# Designing an antibody Fv against a nuclear transport factor 2 family protein

The target is a nuclear transport factor 2 family protein from Phenylobacterium sp.

Target sequence: MPSQDDTRLTLERYAAAWLKGDLPTLSALYADDIVFTYLGQHGLAGRHEGKPRALAALAEFTRRTGRRLKAVTDVMAGPNLGALVVREAMGPDAVEVTRVLVYTVRGGLMRTCTIYDEDPALIDRLVGDKPL

Starting Fv, with heavy chain (HC) and light chain (LC) each numbered sequentially: VH: QVQLQQSDAELVKPGASVKISCKASGYTFTNDFAHWAKQKPEQGLEWIGYILLYDGSTKYNEKFKGKATLTADKSSSTAYMQLNSLTSEDSAVYFCKRDLIDHWGQGTTLTVSS VL: DIQMTQSPASLSVSVGETVTITCRASENIGFGLAWYQQKQGKSPQLLVYAIGILADGVPSRFSGSGSGTQYSLKINSLQSEDFGSYYCQHDYAFQWTFGGGTRLEIK

Backbone model:
């Protein structure tokens, strides 16, 4: 059973690791069967099932968008879901946008992640239409 | 399959200009960065800059500002690099890499000889 | 601008040995670290991207690791086809910086 405390602590660990670029810790916090979902109309949109595919999708998204984390502005934990609210710079012009990453957490591991973007059109343009 | 082809080797005199091309074929990307790098014999790689074919925007390594000019023809998916006021220091192999293509161009050898 | 310091500059080793090549960034570069192999007279070829993800077709004897400012490429059980030059490359906001390279020679 997930709890608000378990979810909050897991997300706080993830945010801290993300802020300092600690890829081993970020990867270790994903469940082996994680489902990672990008919304939008781009080549990486949709469900990416399993940890290897999720990590590849994250890496490709980062490469195509040039995204750089600027801040984690909030960590939220509810009875069923958790969320990170972040600010990231995107693209060659470093346009700052807010993103909301919504998670389910079980046993200290992230089981699902869905990404909500403030500016989906910018993301679609940066990612382009090439599939993973 | 996406193919990436650079123009042929050039032998030129000091003071001249040259324009090197890098064409991608196989399909068109909406977010297509073309990067250029220089490598002198037995030396490392140096990044020159990029052009984004989508809107023509460029970024240059400061060392190459004034030396290199990047342009593109989006309709033919071709990126160009013009090198001006050539000296023997410009003799090198120049590589093109398109950000969404896994392999690099084959390289274009430029020899500047008096 | 970010500086990438790659070491060693050259290394003379035998087939079967394990090799580690390092890159140090002047500041935290995030996840945009790649490794390339280049054979003499050829174009660079991608080995590793995003610090530790192997490119398609790259043998599992290659591995990448690191975070923050310190990164490594490891080659286990070196094979004869592994000799050549290796470069780390940072890609941050579409601006590239290459390490100075490591020439790996057969002893």
């Amino acid at each position: 059973m997930p709890s608000q405390d378990d979810t909050r602590l897991t997300l706080e660990r993830y945010a801290a690791a993300w802020l300092k670029g600690d890829l081993p810790t970020l990867s270790a916090l994903y469940a082996d069967d994680i489902v990672f979902t990008y919304l939008g109309q781009h080549g990486l949109a949709g469900r990416h099932e399993g940890k290897p595919r999720a990590l590849a999708a994250l890496a490709e998204f980062t490469r195509r968008t040039g995204r750089r984390l600027k801040a984690v502005t909030d960590v939220m934990a509810g009875p069923n879901l958790g969320a990170l609210v972040v600010r990231e710079a995107m693209g060659p012009d470093a346009v700052e946008v807010t993103r909301v990453l919504v998670y389910t957490v079980r046993g200290g591991l992230m089981r699902t992640c869905t990404i909500y973007d403030e500016d989906p059109a910018l993301i679609d343009r940066l990612v382009g239409d090439k599939p993973l | 399959q996406v193919q990436l082809q650079q123009s042929d080797a050039e032998l030129v005199k000091p003071g001249a200009s040259v324009k090197i091309s890098c064409k991608a074929s196989g399909y068109t990307f909406t977010n297509d960065f073309a990067h250029w790098a220089k490598q002198k014999p037995e030396q490392g790689l140096e990044w020159i800059g990029y052009i984004l074919l989508y809107d023509g925007s460029t970024k240059y390594n400061e060392k190459f500002k004034g030396k290199a000019t990047l342009t593109a023809d989006k309709s033919s998916s071709t990126a160009y690099m013009q090198l001006n006021s050539l000296t023997s220091e410009d003799s090198a192999v120049y590589f093109c890499k398109r950000d969404l293509i896994d392999h690099w161009g084959q390289g274009t050898t430029l020899t500047v000889s008096s | 601008d970010i500086q990438m310091t790659q070491s060693p500059a050259s290394l003379s080793v035998s087939v079967g040995e394990t090799v580690t090549i390092t890159c140090r960034a002047s500041e935290n570069i995030g996840f945009g670290l790649a490794w390339y192999q280049q054979k003499q007279g050829k174009s660079p070829q991608l080995l590793v991207y995003a610090i530790g993800i192997l490119a398609d077709g790259v043998p599992s004897r290659f591995s990448g690791s690191g975070s923050g400012t310190q990164y490594s490429l490891k080659i286990n059980s070196l094979q004869s086809e592994d000799f050549g030059s290796y470069y780390c490359q940072h890609d941050y906001a579409f601006q590239w910086t290459f390490g100075g390279g490591t020439r790996l020679e057969i002893k």

All structures here, and all verdicts on whether a change helps, hurts or preserves binding, are computed rather than measured.

## LC F94D

The LC F94D mutant ranks far worse than the starting design, our first parent. LC Phe94, in CDR-L3, lies against target Arg64, Thr65, Gly66, Gly91 and Pro92. With aspartate there, the Fv cannot be placed reliably. Glycine and proline offer surfaces a ring can cover, and a short, charged side chain is probably a poor substitute. Phe94 stays.

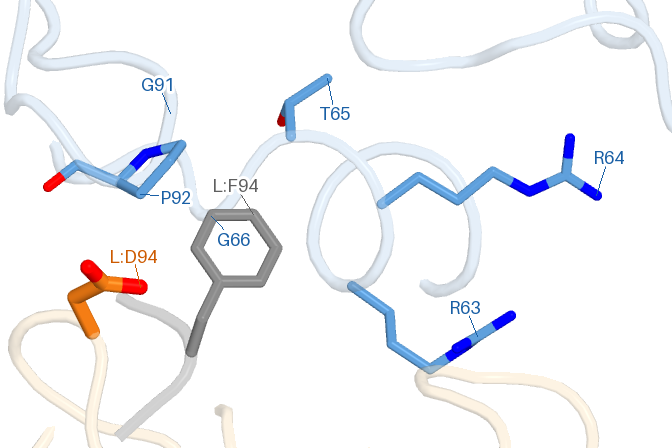
LC F94D overlaid on the parent's pose near target Arg64, Thr65, Gly66, Gly91 and Pro92, with the old side chain gray, the new one orange and target residues blue. Each close-up shows one of several predicted models, with close polar atoms joined by dashes; only those that persist from model to model count as bonds in the text.

## LC F31H

Predicted affinity is lower with LC F31H. In CDR-L1, Phe31 covers target Gly21, Leu23 and Leu26, whereas histidine keeps only Leu23. A smaller, more polar ring likely suits this hydrophobic patch less well, and the parent is retained.

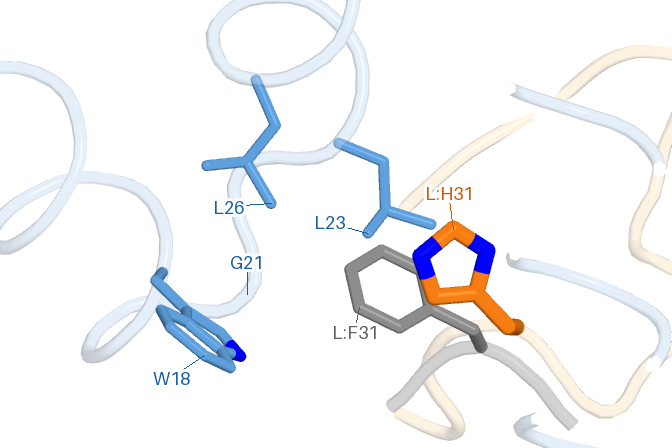
LC F31H beside target Trp18, Gly21, Leu23 and Leu26.

## HC F29L

HC F29L is predicted to be deleterious. The CDR-H1 phenylalanine rests against target Lys130, but leucine finds no stable partner. Elsewhere, LC Ala50 reaches target Ala59, while HC Lys97 comes near the similarly charged target Arg63. A flat ring may support the lysine's long side chain better than branched leucine does. The change is dropped.

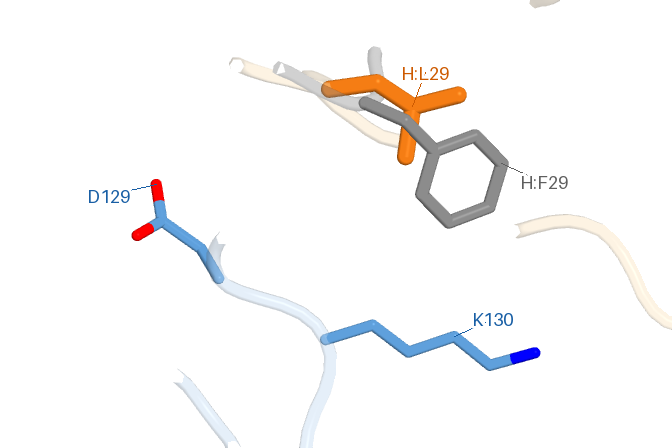
HC F29L with target Asp129 and Lys130.

## LC G30Q

The LC G30Q mutant is predicted to bind much more tightly. Gly30, in CDR-L1, has no lasting contact with the target, while glutamine reaches far enough to hydrogen bond with the backbone of target Leu69, a strand residue.

Its neighbors gain too: LC Asn28 bonds to the backbone of target Leu19, LC Phe31 adds target Trp18, and LC Ala50 meets target Ala59, although LC Phe94 loses target Arg64. The new bond plausibly anchors the whole loop. This mutant becomes the parent.

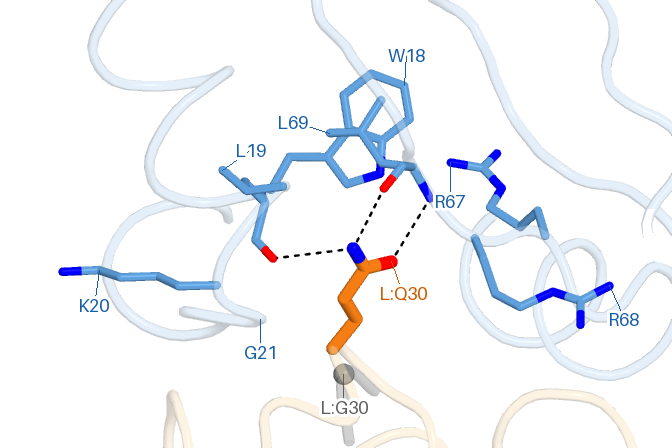
LC G30Q among target Trp18, Leu19, Lys20, Arg68 and Leu69.

## HC L100Y

With HC L100Y, the design ranks worse. Leu100, in CDR-H3, contacts target Arg64 and makes a backbone hydrogen bond to target Lys130. Tyrosine lies against Lys130 but gives up both original interactions, and LC Phe94 regains Arg64. The ring may be too bulky for this spot, so leucine is kept.

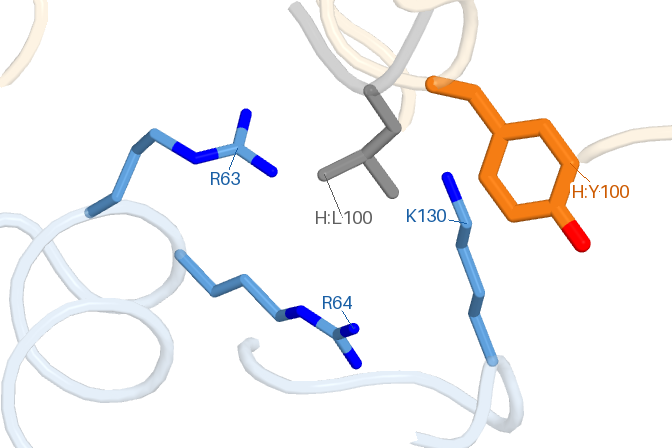
HC L100Y near target Arg63, Arg64 and Lys130.

## LC G32N

LC G32N is predicted to be beneficial. This CDR-L1 glycine has no consistent target contact, and asparagine only grazes target Thr62 and Arg67. Meanwhile, framework residue LC Tyr49 gains packing and a hydrogen bond with target Glu60. The benefit may be partly indirect, since replacing glycine can restrict a loop's motion. Asn32 joins Gln30 in the new parent.

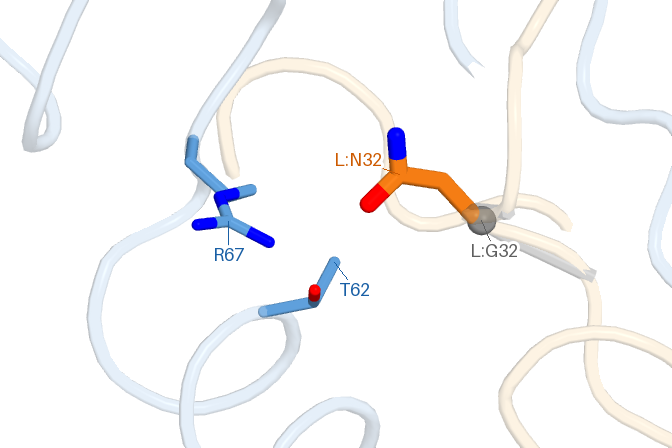
LC G32N with target Thr62 and Arg67.

## HC F29Y

Predicted affinity is essentially unchanged by HC F29Y. Tyrosine preserves the ring's contact with target Lys130 and adds Asp129, and HC Asn31 gains a bond to the backbone of target Val127. Against that, HC Leu100 loses target Arg64 and LC Tyr49 loses target Glu60. Taken with F29L, this suggests that the ring matters more than the hydroxyl. The parent keeps phenylalanine.

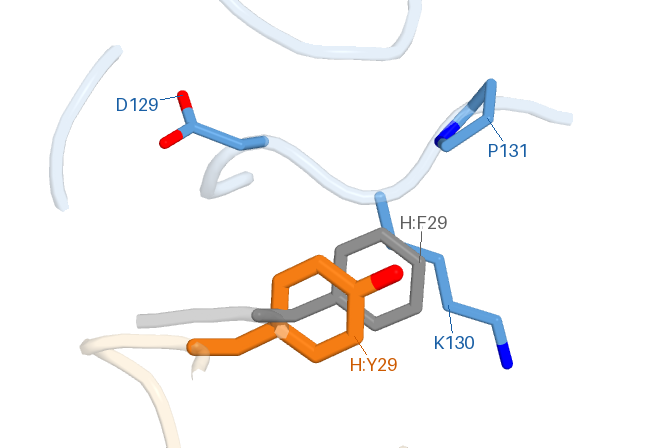
HC F29Y alongside target Asp129, Lys130 and Pro131.

## LC Y92G

The LC Y92G mutant is predicted to bind far more weakly. Tyr92, in CDR-L3, leans on target Arg68; glycine merely brushes Arg63, and the Fv shifts on the target.

HC Thr30 gains target Asp129, and HC Asp99 trades its backbone bond to target Arg63 for a salt bridge. HC Leu100 moves from target Arg64 to Lys130, and HC Phe33 loses target Pro92. Glycine both removes a side chain and frees the backbone, so this mutant alone cannot tell us which matters. It is discarded.

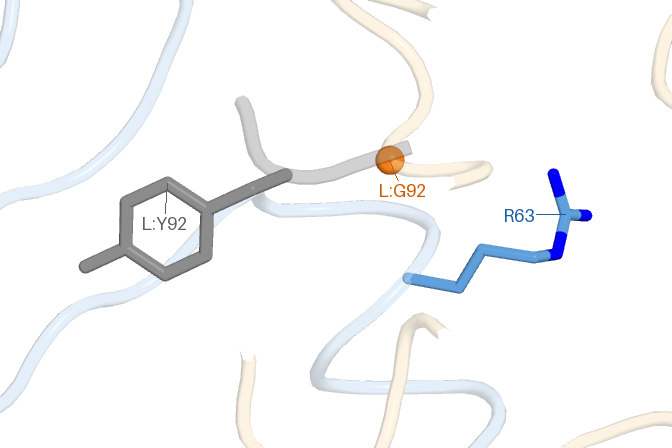
LC Y92G near target Arg63, with the parent overlaid on the mutant's pose.

## LC F31V

LC F31V ranks far worse than the parent. Phe31 now spans target Trp18, Gly21, Leu23 and Leu26, but valine leaves that patch and only skims target Thr62. Also lost are the contacts of LC Asn28 with target Leu19, LC Gln30's packing with target Leu69, and LC Tyr49's bond to target Glu60. Histidine and valine together suggest that the site needs both size and hydrophobicity. Phe31 remains.

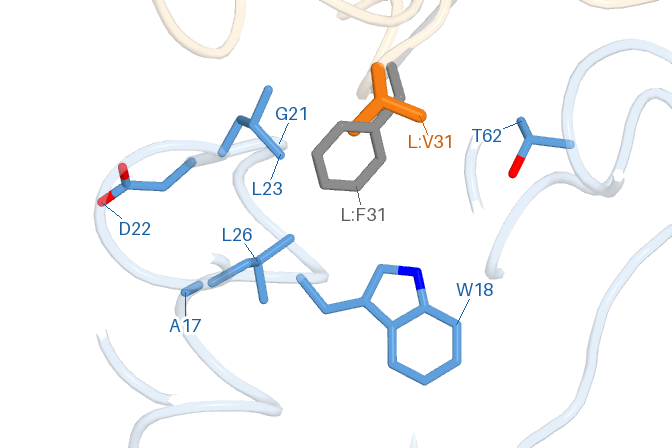
LC F31V with target Trp18, Gly21, Leu23, Leu26 and Thr62.

## HC D99M

HC D99M is predicted to be neutral. In this parent, CDR-H3 Asp99 bonds to target Arg63 through its backbone, which methionine also does while adding contact with target Arg64. LC Phe31 picks up target Asp22, and LC Tyr49 lets go of target Glu60. A backbone bond can survive a side-chain swap, which may explain the tolerance. Aspartate is retained.

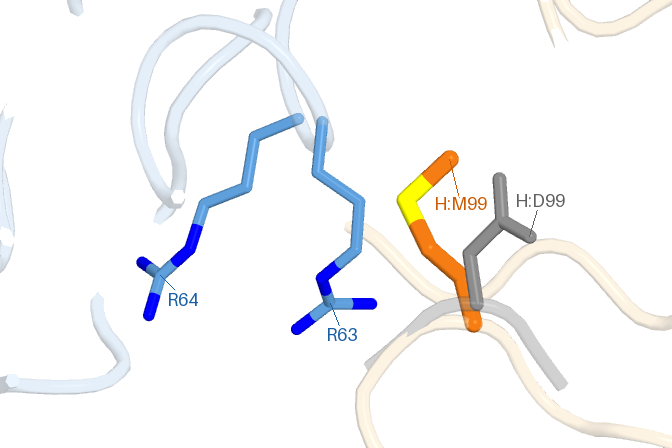
HC D99M beside target Arg63 and Arg64.

## HC Y54E

The HC Y54E mutant ranks about level with the parent. Tyr54, in CDR-H2, has only a marginal contact with target Arg125, and glutamate forms no stable one despite its complementary charge. Small gains elsewhere, including a bond from HC Thr30 to the backbone of target Asp129, bring no net benefit. The position appears peripheral, and the change is not kept.

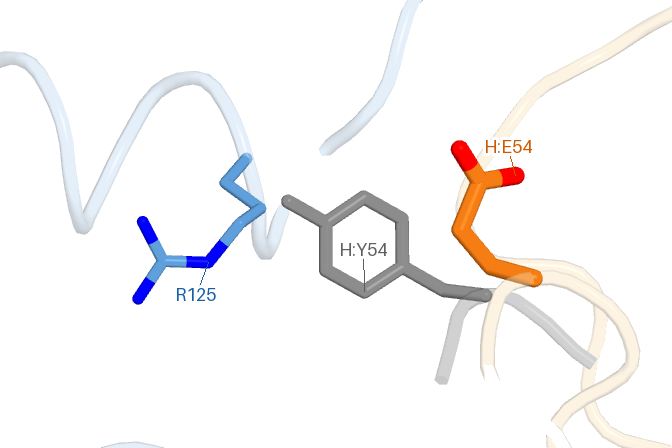
HC Y54E with target Arg125.

## HC N31F

Predicted affinity falls with HC N31F. This CDR-H1 asparagine hydrogen bonds to the backbone of target Arg125 and Leu126, near the end of a helix. Phenylalanine touches the same residues but cannot make those bonds. Helix ends often expose backbone groups that favor a polar partner, which probably explains the loss. Asn31 stays.

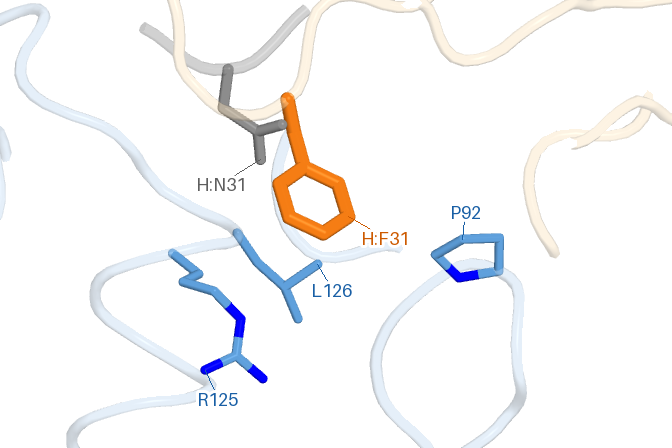
HC N31F near target Pro92, Arg125 and Leu126.

## LC Y92A

The LC Y92A mutant ranks better. Alanine gives up tyrosine's contact with target Arg68 and only lightly touches Arg63 and Gly66. HC Thr30 gains packing and a hydrogen bond with target Asp129, and HC Asp99 forms a salt bridge with target Arg63. HC Phe33 loses target Pro92, while LC Asn28 and Phe31 lose target Leu19 and Trp18, respectively.

The ring is evidently dispensable. Several of these shifts also occur with glycine, so the contacts do not readily explain the opposite outcomes. Alanine may free up space while keeping the loop better ordered than glycine does. This mutant becomes the parent.

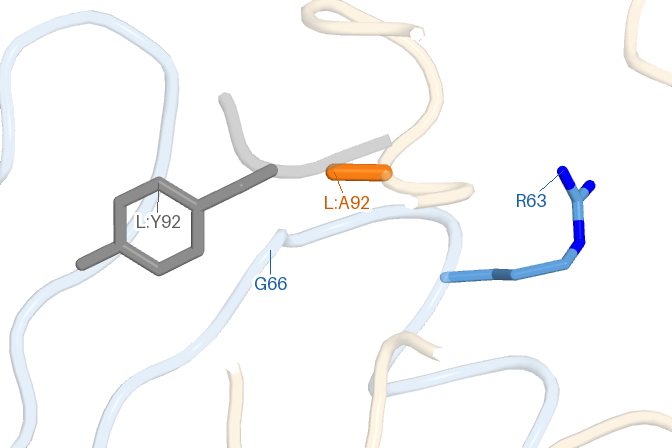
LC Y92A near target Arg63 and Gly66, with the parent overlaid on the mutant's pose.

## HC L100D

HC L100D leaves predicted affinity about the same. Leucine here contacts target Arg64 and Lys130, whereas aspartate just brushes Lys130. New hydrogen bonds, from HC Asn31 to the backbone of target Arg125 and from the HC Asp99 backbone to Lys130, may compensate. The position seems to tolerate a small side chain better than a bulky one, though tyrosine was tried in an earlier parent. Leu100 is kept.

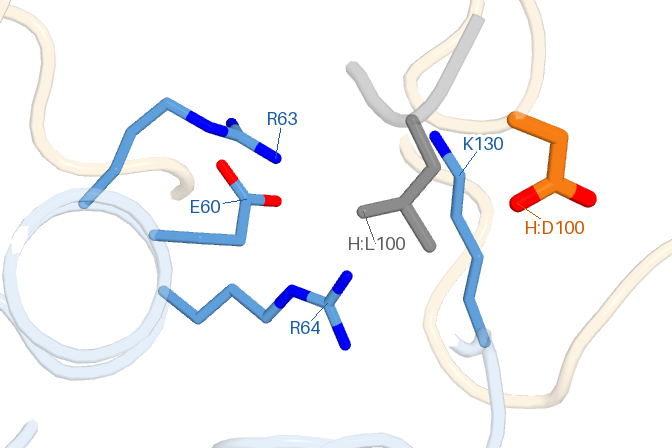
HC L100D among target Glu60, Arg63, Arg64 and Lys130.

## The resulting design

The best design carries LC G30Q, G32N and Y92A. It ranks far better than the start, and its interface is predicted with confidence.

Final sequence: VH: QVQLQQSDAELVKPGASVKISCKASGYTFTNDFAHWAKQKPEQGLEWIGYILLYDGSTKYNEKFKGKATLTADKSSSTAYMQLNSLTSEDSAVYFCKRDLIDHWGQGTTLTVSS VL: DIQMTQSPASLSVSVGETVTITCRASENIQFNLAWYQQKQGKSPQLLVYAIGILADGVPSRFSGSGSGTQYSLKINSLQSEDFGSYYCQHDAAFQWTFGGGTRLEIK

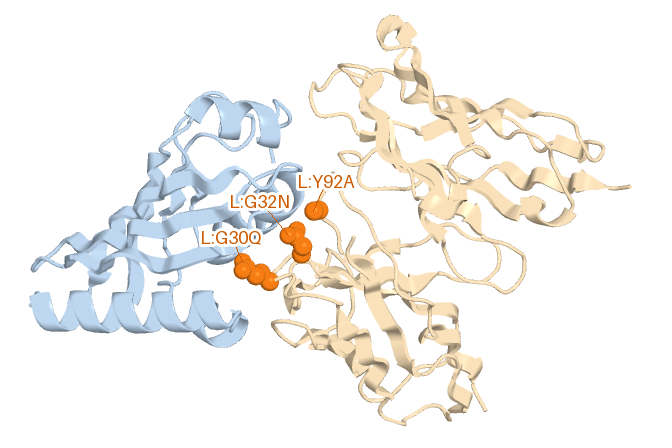
The final complex, with the target pale blue, the Fv pale orange and the changed side chains as orange spheres.

## What this target wants

The predictions favor large hydrophobic rings at LC Phe31, over target Gly21, Leu23 and Leu26, and at LC Phe94, over target Thr65, Gly66, Gly91 and Pro92. HC position 29 prefers an aromatic, phenylalanine or tyrosine, beside target Lys130.

Amide side chains are favored where the target's backbone is within reach. In the final model, LC Gln30 bonds to target Leu69, LC Asn32 to target Thr62 and HC Asn31 to target Leu126. Asn32 and LC His90 also hydrogen bond with target Arg68. At LC position 92, alanine is the best residue tried, while HC positions 54 and 99 tolerate the substitutions tested.

The predictions argue against smaller or more polar replacements for LC Phe31, aspartate at LC 94, glycine at LC 92, leucine at HC 29, and bulky rings at HC 31 or HC 100.